The target is the HTH-type transcriptional activator TipA from actinomycetes.

Target sequence: MENKPMRIGQVAERTELSIKTIRHYDDVGLVTPSERSGGGFRLYTESDVERLLVIRRMKPLGFTLDEMKQLLESLSILADDAADPLSRTTATEFISACHTRAEDSCNHLRKQLAYAEELTAVLAAPISAEFPAQLRP

Starting nanobody, numbered sequentially along the chain: QVQLVESGGGLVQAGDSLRLSCAASGRSVIILGLGWFRQAPGKERERVASIITFSDKTDYADSVKGRFTISRDNAKRTLYLQMNTLKPEDTAVYYCAAKDLSEEWYWGQGTQVTVSS

A model of the two together, with the target as the first chain:
Amino acid sequence: MENKPMRIGQVAERTELSIKTIRHYDDVGLVTPSERSGGGFRLYTESDVERLLVIRRMKPLGFTLDEMKQLLESLSILADDAADPLSRTTATEFISACHTRAEDSCNHLRKQLAYAEELTAVLAAPISAEFPAQLRP
Amino acid sequence: QVQLVESGGGLVQAGDSLRLSCAASGRSVIILGLGWFRQAPGKERERVASIITFSDKTDYADSVKGRFTISRDNAKRTLYLQMNTLKPEDTAVYYCAAKDLSEEWYWGQGTQVTVSS
Repeated sequence: MENKPMRIGQVAERTELSIKTIRHYDDVGLVTPSERSGGGFRLYTESDVERLLVIRRMKPLGFTLDEMKQLLESLSILADDAADPLSRTTATEFISACHTRAEDSCNHLRKQLAYAEELTAVLAAPISAEFPAQLRP
Repeated sequence: QVQLVESGGGLVQAGDSLRLSCAASGRSVIILGLGWFRQAPGKERERVASIITFSDKTDYADSVKGRFTISRDNAKRTLYLQMNTLKPEDTAVYYCAAKDLSEEWYWGQGTQVTVSS
């Protein structure tokens, strides 16, 4: 069956999130598994995985728990053909604000990456590259 | 931009089953919904089945309820339509579709399904 629910180990593999992180997101109400097994195990659907993938992209950019919840709600509103026009406008405005903030955060992260790469290059260089021969015996 | 390619269409007899597949490729974007649409000659394109990405809510046209099943495998970036108990009225070009944040549907090229009596 193509819509078979997934156990947390499969979800971790699909999302590249740790099992601990996925449990934490359930515990705080951010992404709750759609089902539970008869033994109480978390069972996730494809939609649960899609929501986790949105969260995985937002967390490194500094979004708060409430902002992440609001983005997921906004996406659901836009997906719903029956949503009223005011709700759709509010969702679109929030998504637009998230996009602007995400761009700014991405620019900051690019600068940090560039600095990290400078250090990595310096540490790979031979010690004598920074100290001319007169500093070696 | 997601690219959609359908396969699995063909000529079958009434009562037969077919399974359509849709492969998605291209850049990852947020997709609000996935679906199958069809267009018979001289008719407007109609929604057959759809899935809302973030809620798993499915919707089916009344004419196919109980006979067709939409499903997906996002790891393979593939959407499916299982069509059972096919009728001549199901004859159409079937299109895979996705809806992005612009709230407009993107279409594949379509695959022909012909059901003879």

Nothing here is measured experimentally; all structures and binding effects are computational predictions.

## Round 1: position 32

Does L to A at position 32 of the binder improve predicted recognition of the target?

Result: No, it worsens sharply. L32, in CDR1, rests against the target's helical L78 and A79. With alanine, no reliable binding pose emerges, perhaps because a methyl group cannot cover this hydrophobic patch.

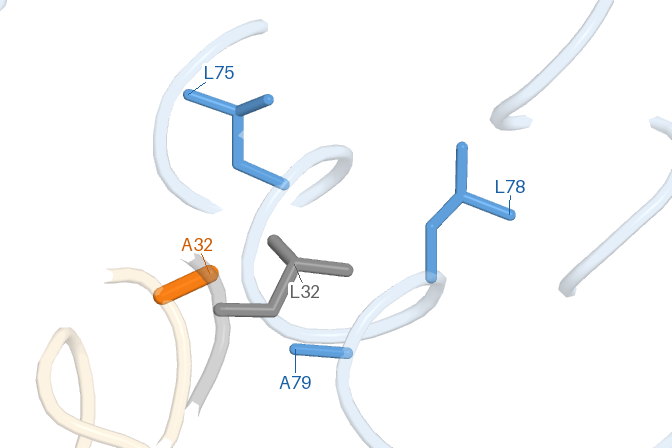
L to A at position 32 near target L75, L78 and A79, with the old side chain gray, the new one orange and target residues blue. The close-ups each come from a single predicted structure, whose polar contacts are dashed; the text counts only contacts that most of the models share.

## Round 2: position 56

Is D to F at position 56 predicted to help, hurt or be neutral?

Result: It hurts badly. D56, in CDR2, hydrogen-bonds to target T45 and S47, including the S47 backbone. Phenylalanine's ring cannot replace these bonds, which may be why the model finds no convincing complex.

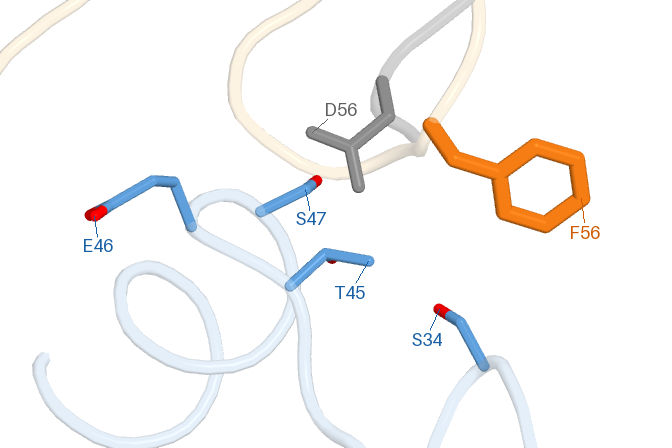
D to F at position 56 near target T45, E46 and S47.

## Round 3: positions 53 and 56

Could T to E at position 53, with D to Y at position 56, strengthen binding?

Result: No, predicted binding falls steeply, and the pose becomes uncertain. T53, in CDR2, lies against target E50, where glutamate could bring repulsion. Tyrosine may be too bulky for D56's hydrogen bonds. Either substitution could be responsible.

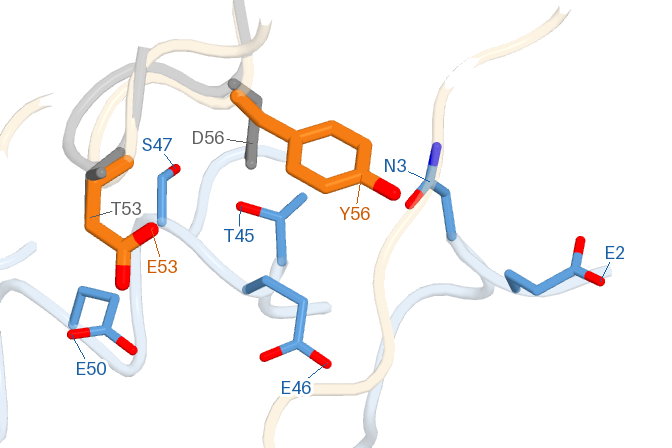
T to E at position 53 and D to Y at position 56, overlaid on the earlier pose near target T45, S47 and E50.

## Round 4: position 104

What happens to binding with E to T at position 104?

Result: Predicted binding decreases greatly, with no dependable pose. E104, in CDR3, has no consistent contact with the target, so the contacts do not explain the loss.

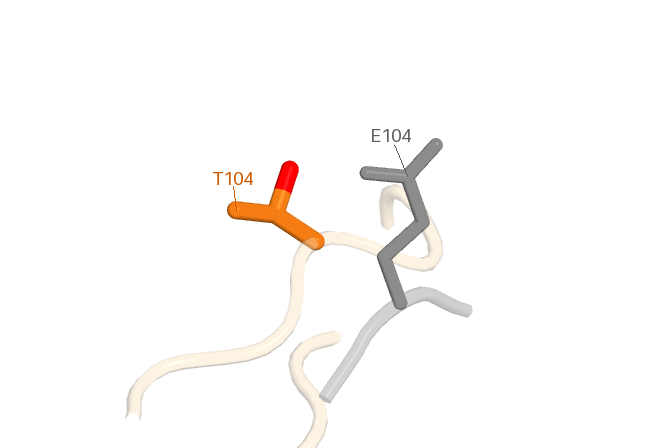
E to T at position 104, overlaid on the earlier pose, with no target residue close enough to draw.

## Round 5: position 54

Does F to L at position 54 improve modelled recognition?

Result: No, it becomes far worse. F54, in CDR2, nestles among target E50, R51, V54 and L75, and its backbone hydrogen-bonds to R51. Leucine is also hydrophobic but yields no trustworthy pose, suggesting that this site needs a broad, flat ring.

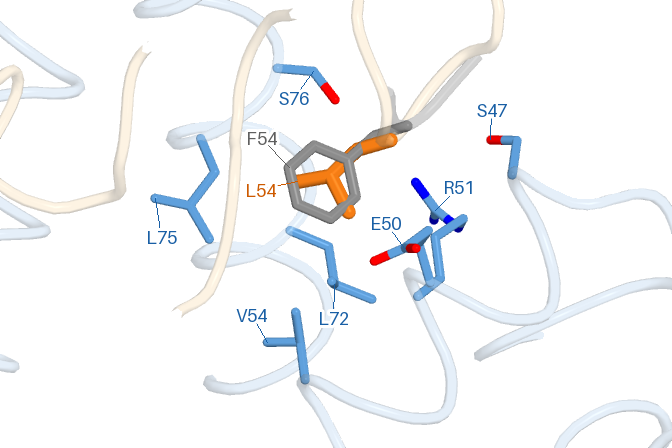
F to L at position 54 among target E50, R51, V54 and L75.

## Round 6: positions 32 and 55

How do L to V at position 32 and S to R at position 55 rate together?

Result: They hurt predicted binding severely, leaving the pose unresolved. Valine may fall short of target L78 and A79, while arginine adds bulk and charge where S55, in CDR2, only grazes target S47. Their effects cannot be separated.

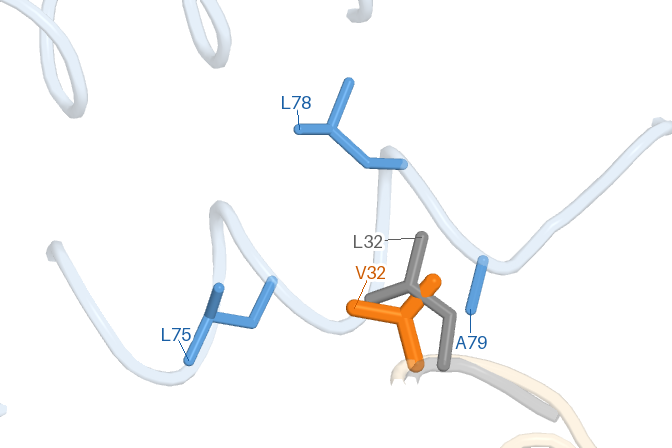
L to V at position 32 near target L75, L78 and A79.

## Round 7: position 52

Could I to K at position 52 boost binding?

Result: Yes, the prediction improves. I52, in CDR2, only brushes target A79, whereas lysine packs against it, possibly thanks to its longer reach. The binder's framework residue N74 also gains a backbone hydrogen bond to target E46. This variant replaces the starting design as the parent sequence.

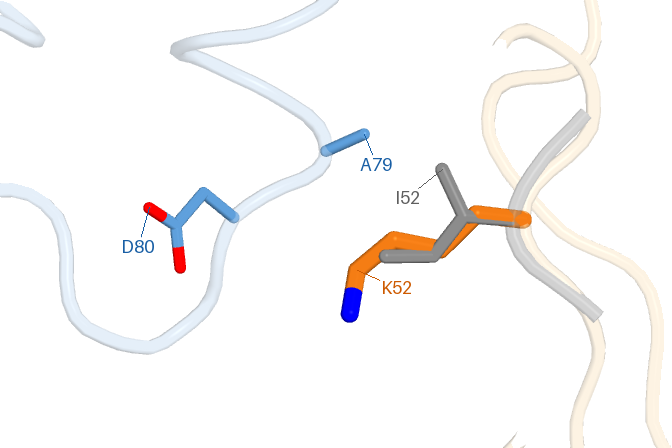
I to K at position 52 beside target A79 and D80.

## Round 8: positions 33 and 53

What follows from G to K at position 33 and T to H at position 53?

Result: Predicted binding increases. G33, in CDR1, has no steady target contact, but lysine forms a salt bridge with D81 in a target loop. H53 keeps threonine's packing against target E50 and adds a hydrogen bond to it. Both suit acidic partners, though neither can be credited alone. Both join the parent sequence.

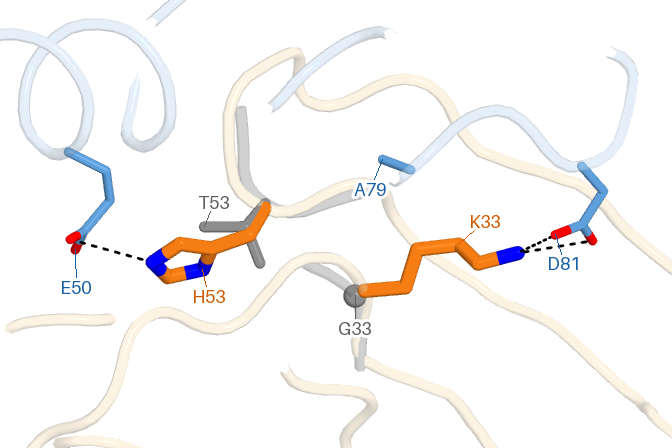
G to K at position 33 and T to H at position 53 near target E50, A79 and D81.

## Round 9: positions 32 and 54

Do L to R at position 32 and F to N at position 54 improve predicted recognition?

Result: No, it deteriorates sharply, and no credible pose is found. In the parent sequence, L32 now touches target L75 as well as L78 and A79, and F54 also meets L75. Polar replacements probably suit this greasy surface poorly, although their individual costs are unknown.

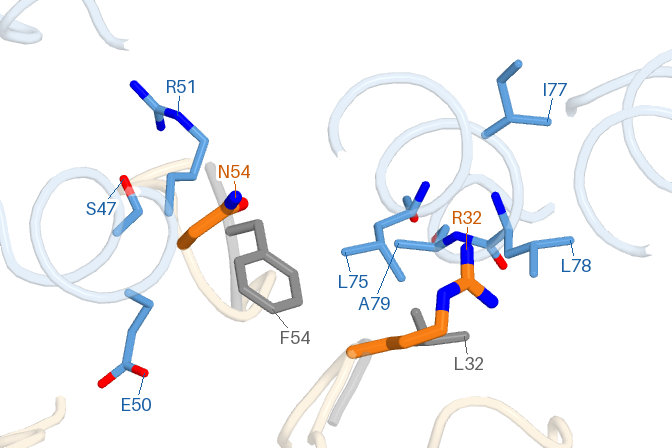
L to R at position 32 and F to N at position 54, overlaid on the earlier pose near target R51, L75, L78 and A79.

## Round 10: position 30

Is I to L at position 30 expected to help, hurt or be neutral?

Result: It is about neutral. Both side chains lean on target L75 from CDR1, and their similar size and hydrophobicity seem to make them interchangeable. The parent sequence keeps I30.

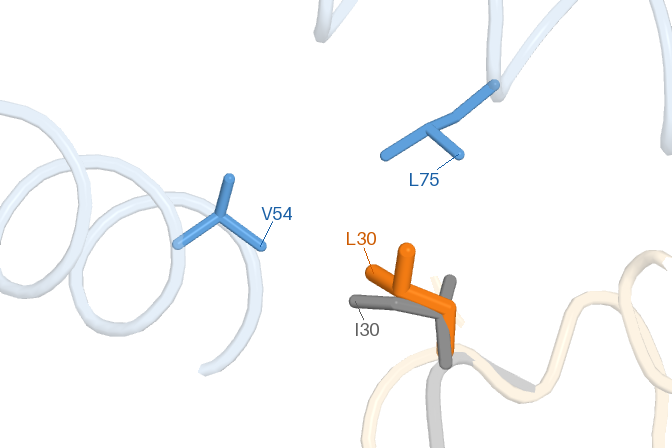
I to L at position 30 near target V54 and L75.

## Round 11: position 52

Could K to E at position 52 strengthen binding?

Result: No, predicted binding stays roughly level. Glutamate packs against target A79 just as lysine does. Since reversing the charge matters little, the gain in round 7 more plausibly comes from that packing than from positive charge. K52 stays.

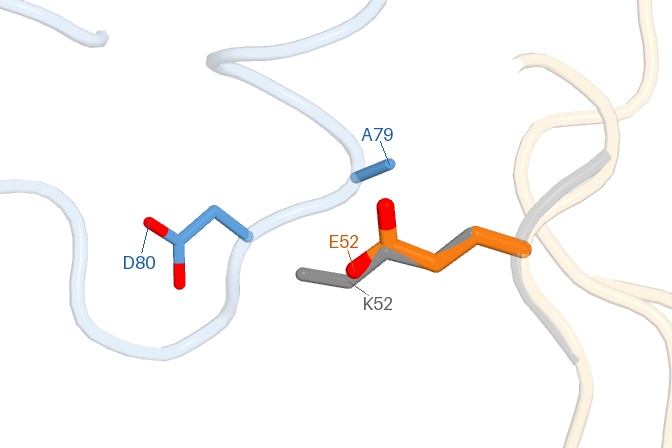
K to E at position 52 beside target A79 and D80.

## Round 12: positions 32 and 33

What happens with L to Q at position 32 and K to R at position 33?

Result: Predicted binding drops steeply, and the model cannot place the binder reliably. Glutamine puts a polar amide where L32 meets target L75, L78 and A79. Arginine retains the charge K33 uses to pair with target D81, making glutamine the likelier cause, though it is not tested alone.

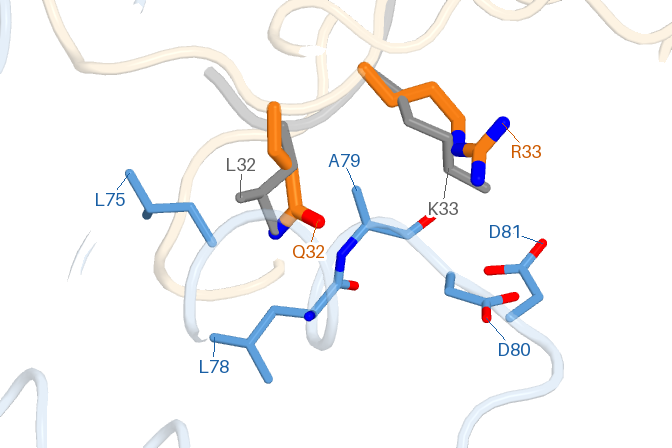
L to Q at position 32 and K to R at position 33, overlaid on the earlier pose near target L75, L78, A79 and D81.

## Round 13: positions 32 and 33

Do L to K at position 32 and K to I at position 33 improve modelled recognition?

Result: No, it is much worse. The binder adopts a different pose in which neither residue steadily contacts the target. Both L32's hydrophobic packing and K33's salt bridge to target D81 disappear, suggesting that the nonpolar and charged roles cannot trade places.

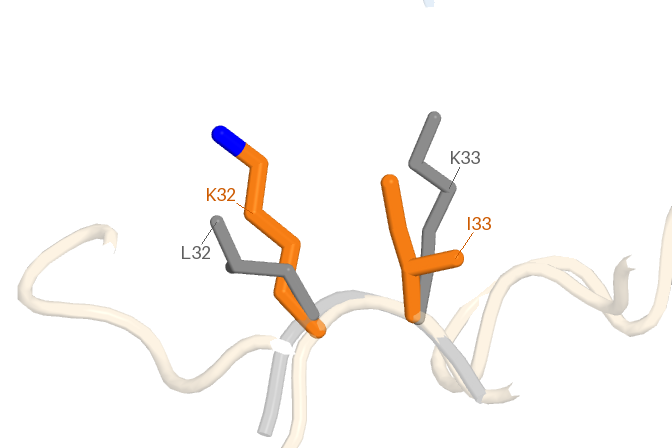
L to K at position 32 and K to I at position 33, with the old binder overlaid on the new pose and no target residue close enough to draw.

## Round 14: position 103

Does E to Q at position 103 help, hurt or leave the prediction unchanged?

Result: It helps. E103, in CDR3, forms a salt bridge with the target's helical R88, and glutamine makes a hydrogen bond instead. The contacts alone do not explain the gain, but shedding a negative charge may suit this largely acidic target surface. Q103 enters the parent sequence.

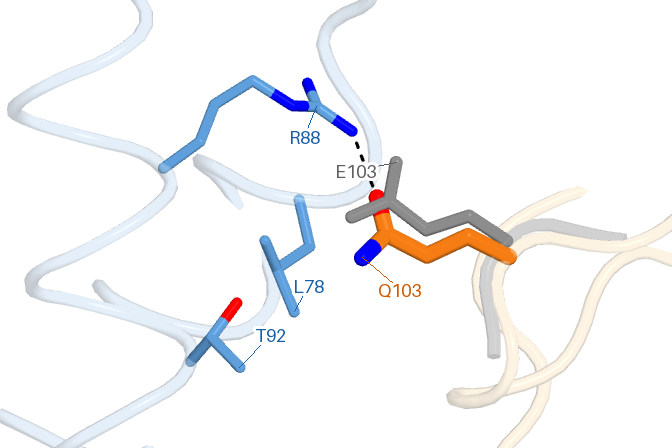
E to Q at position 103 near target L78, R88 and T92.

## Round 15: position 32

Could L to G at position 32 boost binding?

Result: No, predicted binding is far weaker, with no settled pose. Glycine offers no side chain to target L75, L78 and A79. As with alanine, lost hydrophobic packing is the likely reason.

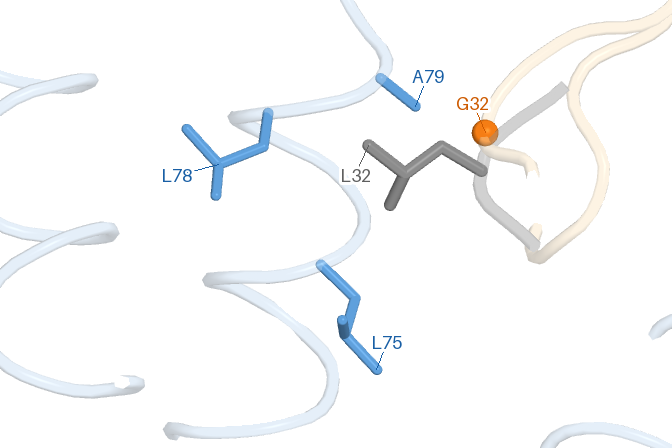
L to G at position 32 near target L75, L78 and A79.

## Round 16: position 54

What happens to binding with F to Y at position 54?

Result: Predicted binding stays about the same. Tyrosine preserves the ring's contacts with target E50, R51, V54 and L75. It also restores the backbone hydrogen bond to R51, absent from the current parent sequence's model, and binder S71 touches target E2, but these bring no clear benefit. F54 stays.

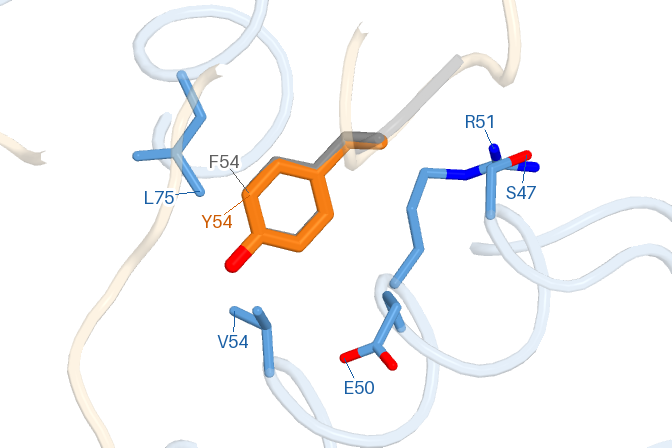
F to Y at position 54 among target E50, R51, V54 and L75.

## What the predictions favor

The best design carries K33, K52, H53 and Q103. It is predicted to bind far better than the start, with a confidently modelled interface.

Final sequence: QVQLVESGGGLVQAGDSLRLSCAASGRSVIILKLGWFRQAPGKERERVASIKHFSDKTDYADSVKGRFTISRDNAKRTLYLQMNTLKPEDTAVYYCAAKDLSQEWYWGQGTQVTVSS

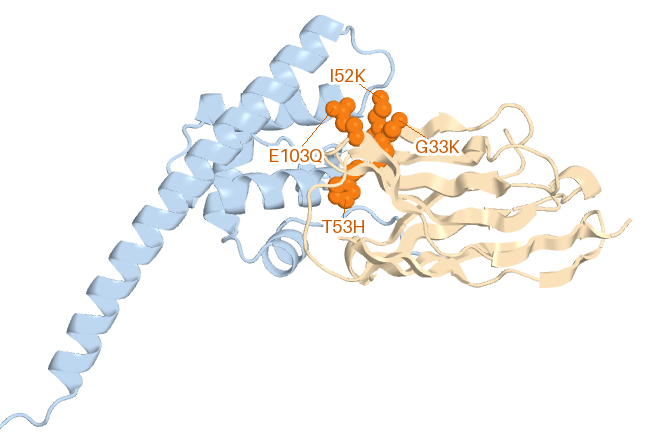
The final complex, with the target pale blue, the binder pale orange and side chains that differ from the start as orange spheres.

The predictions favor a hydrophobic center over the target's V54, L75, L78 and A79. The binder supplies leucine at 32, an aromatic ring (F or Y) at 54, and isoleucine or leucine at 30. Position 52 favors a long side chain reaching target A79; K52 also forms a salt bridge with target D80 in the final model, though glutamate does about as well in round 11.

Around this center, the predictions favor polar partners: D56 for target T45 and S47, neutral Q103 for target R88, and, as a pair, K33 for target D81 and H53 for target E50. Binder K99 and N74 also engage target D81 and E50, respectively, but are untested.

The substitutions to avoid are those that shrink L32, remove the ring at 54 or put an aromatic residue at 56. Polar residues at 32 also fare poorly, though always alongside another substitution. E104 is worth keeping too, since threonine there is strongly disfavored despite the position's lack of steady target contact.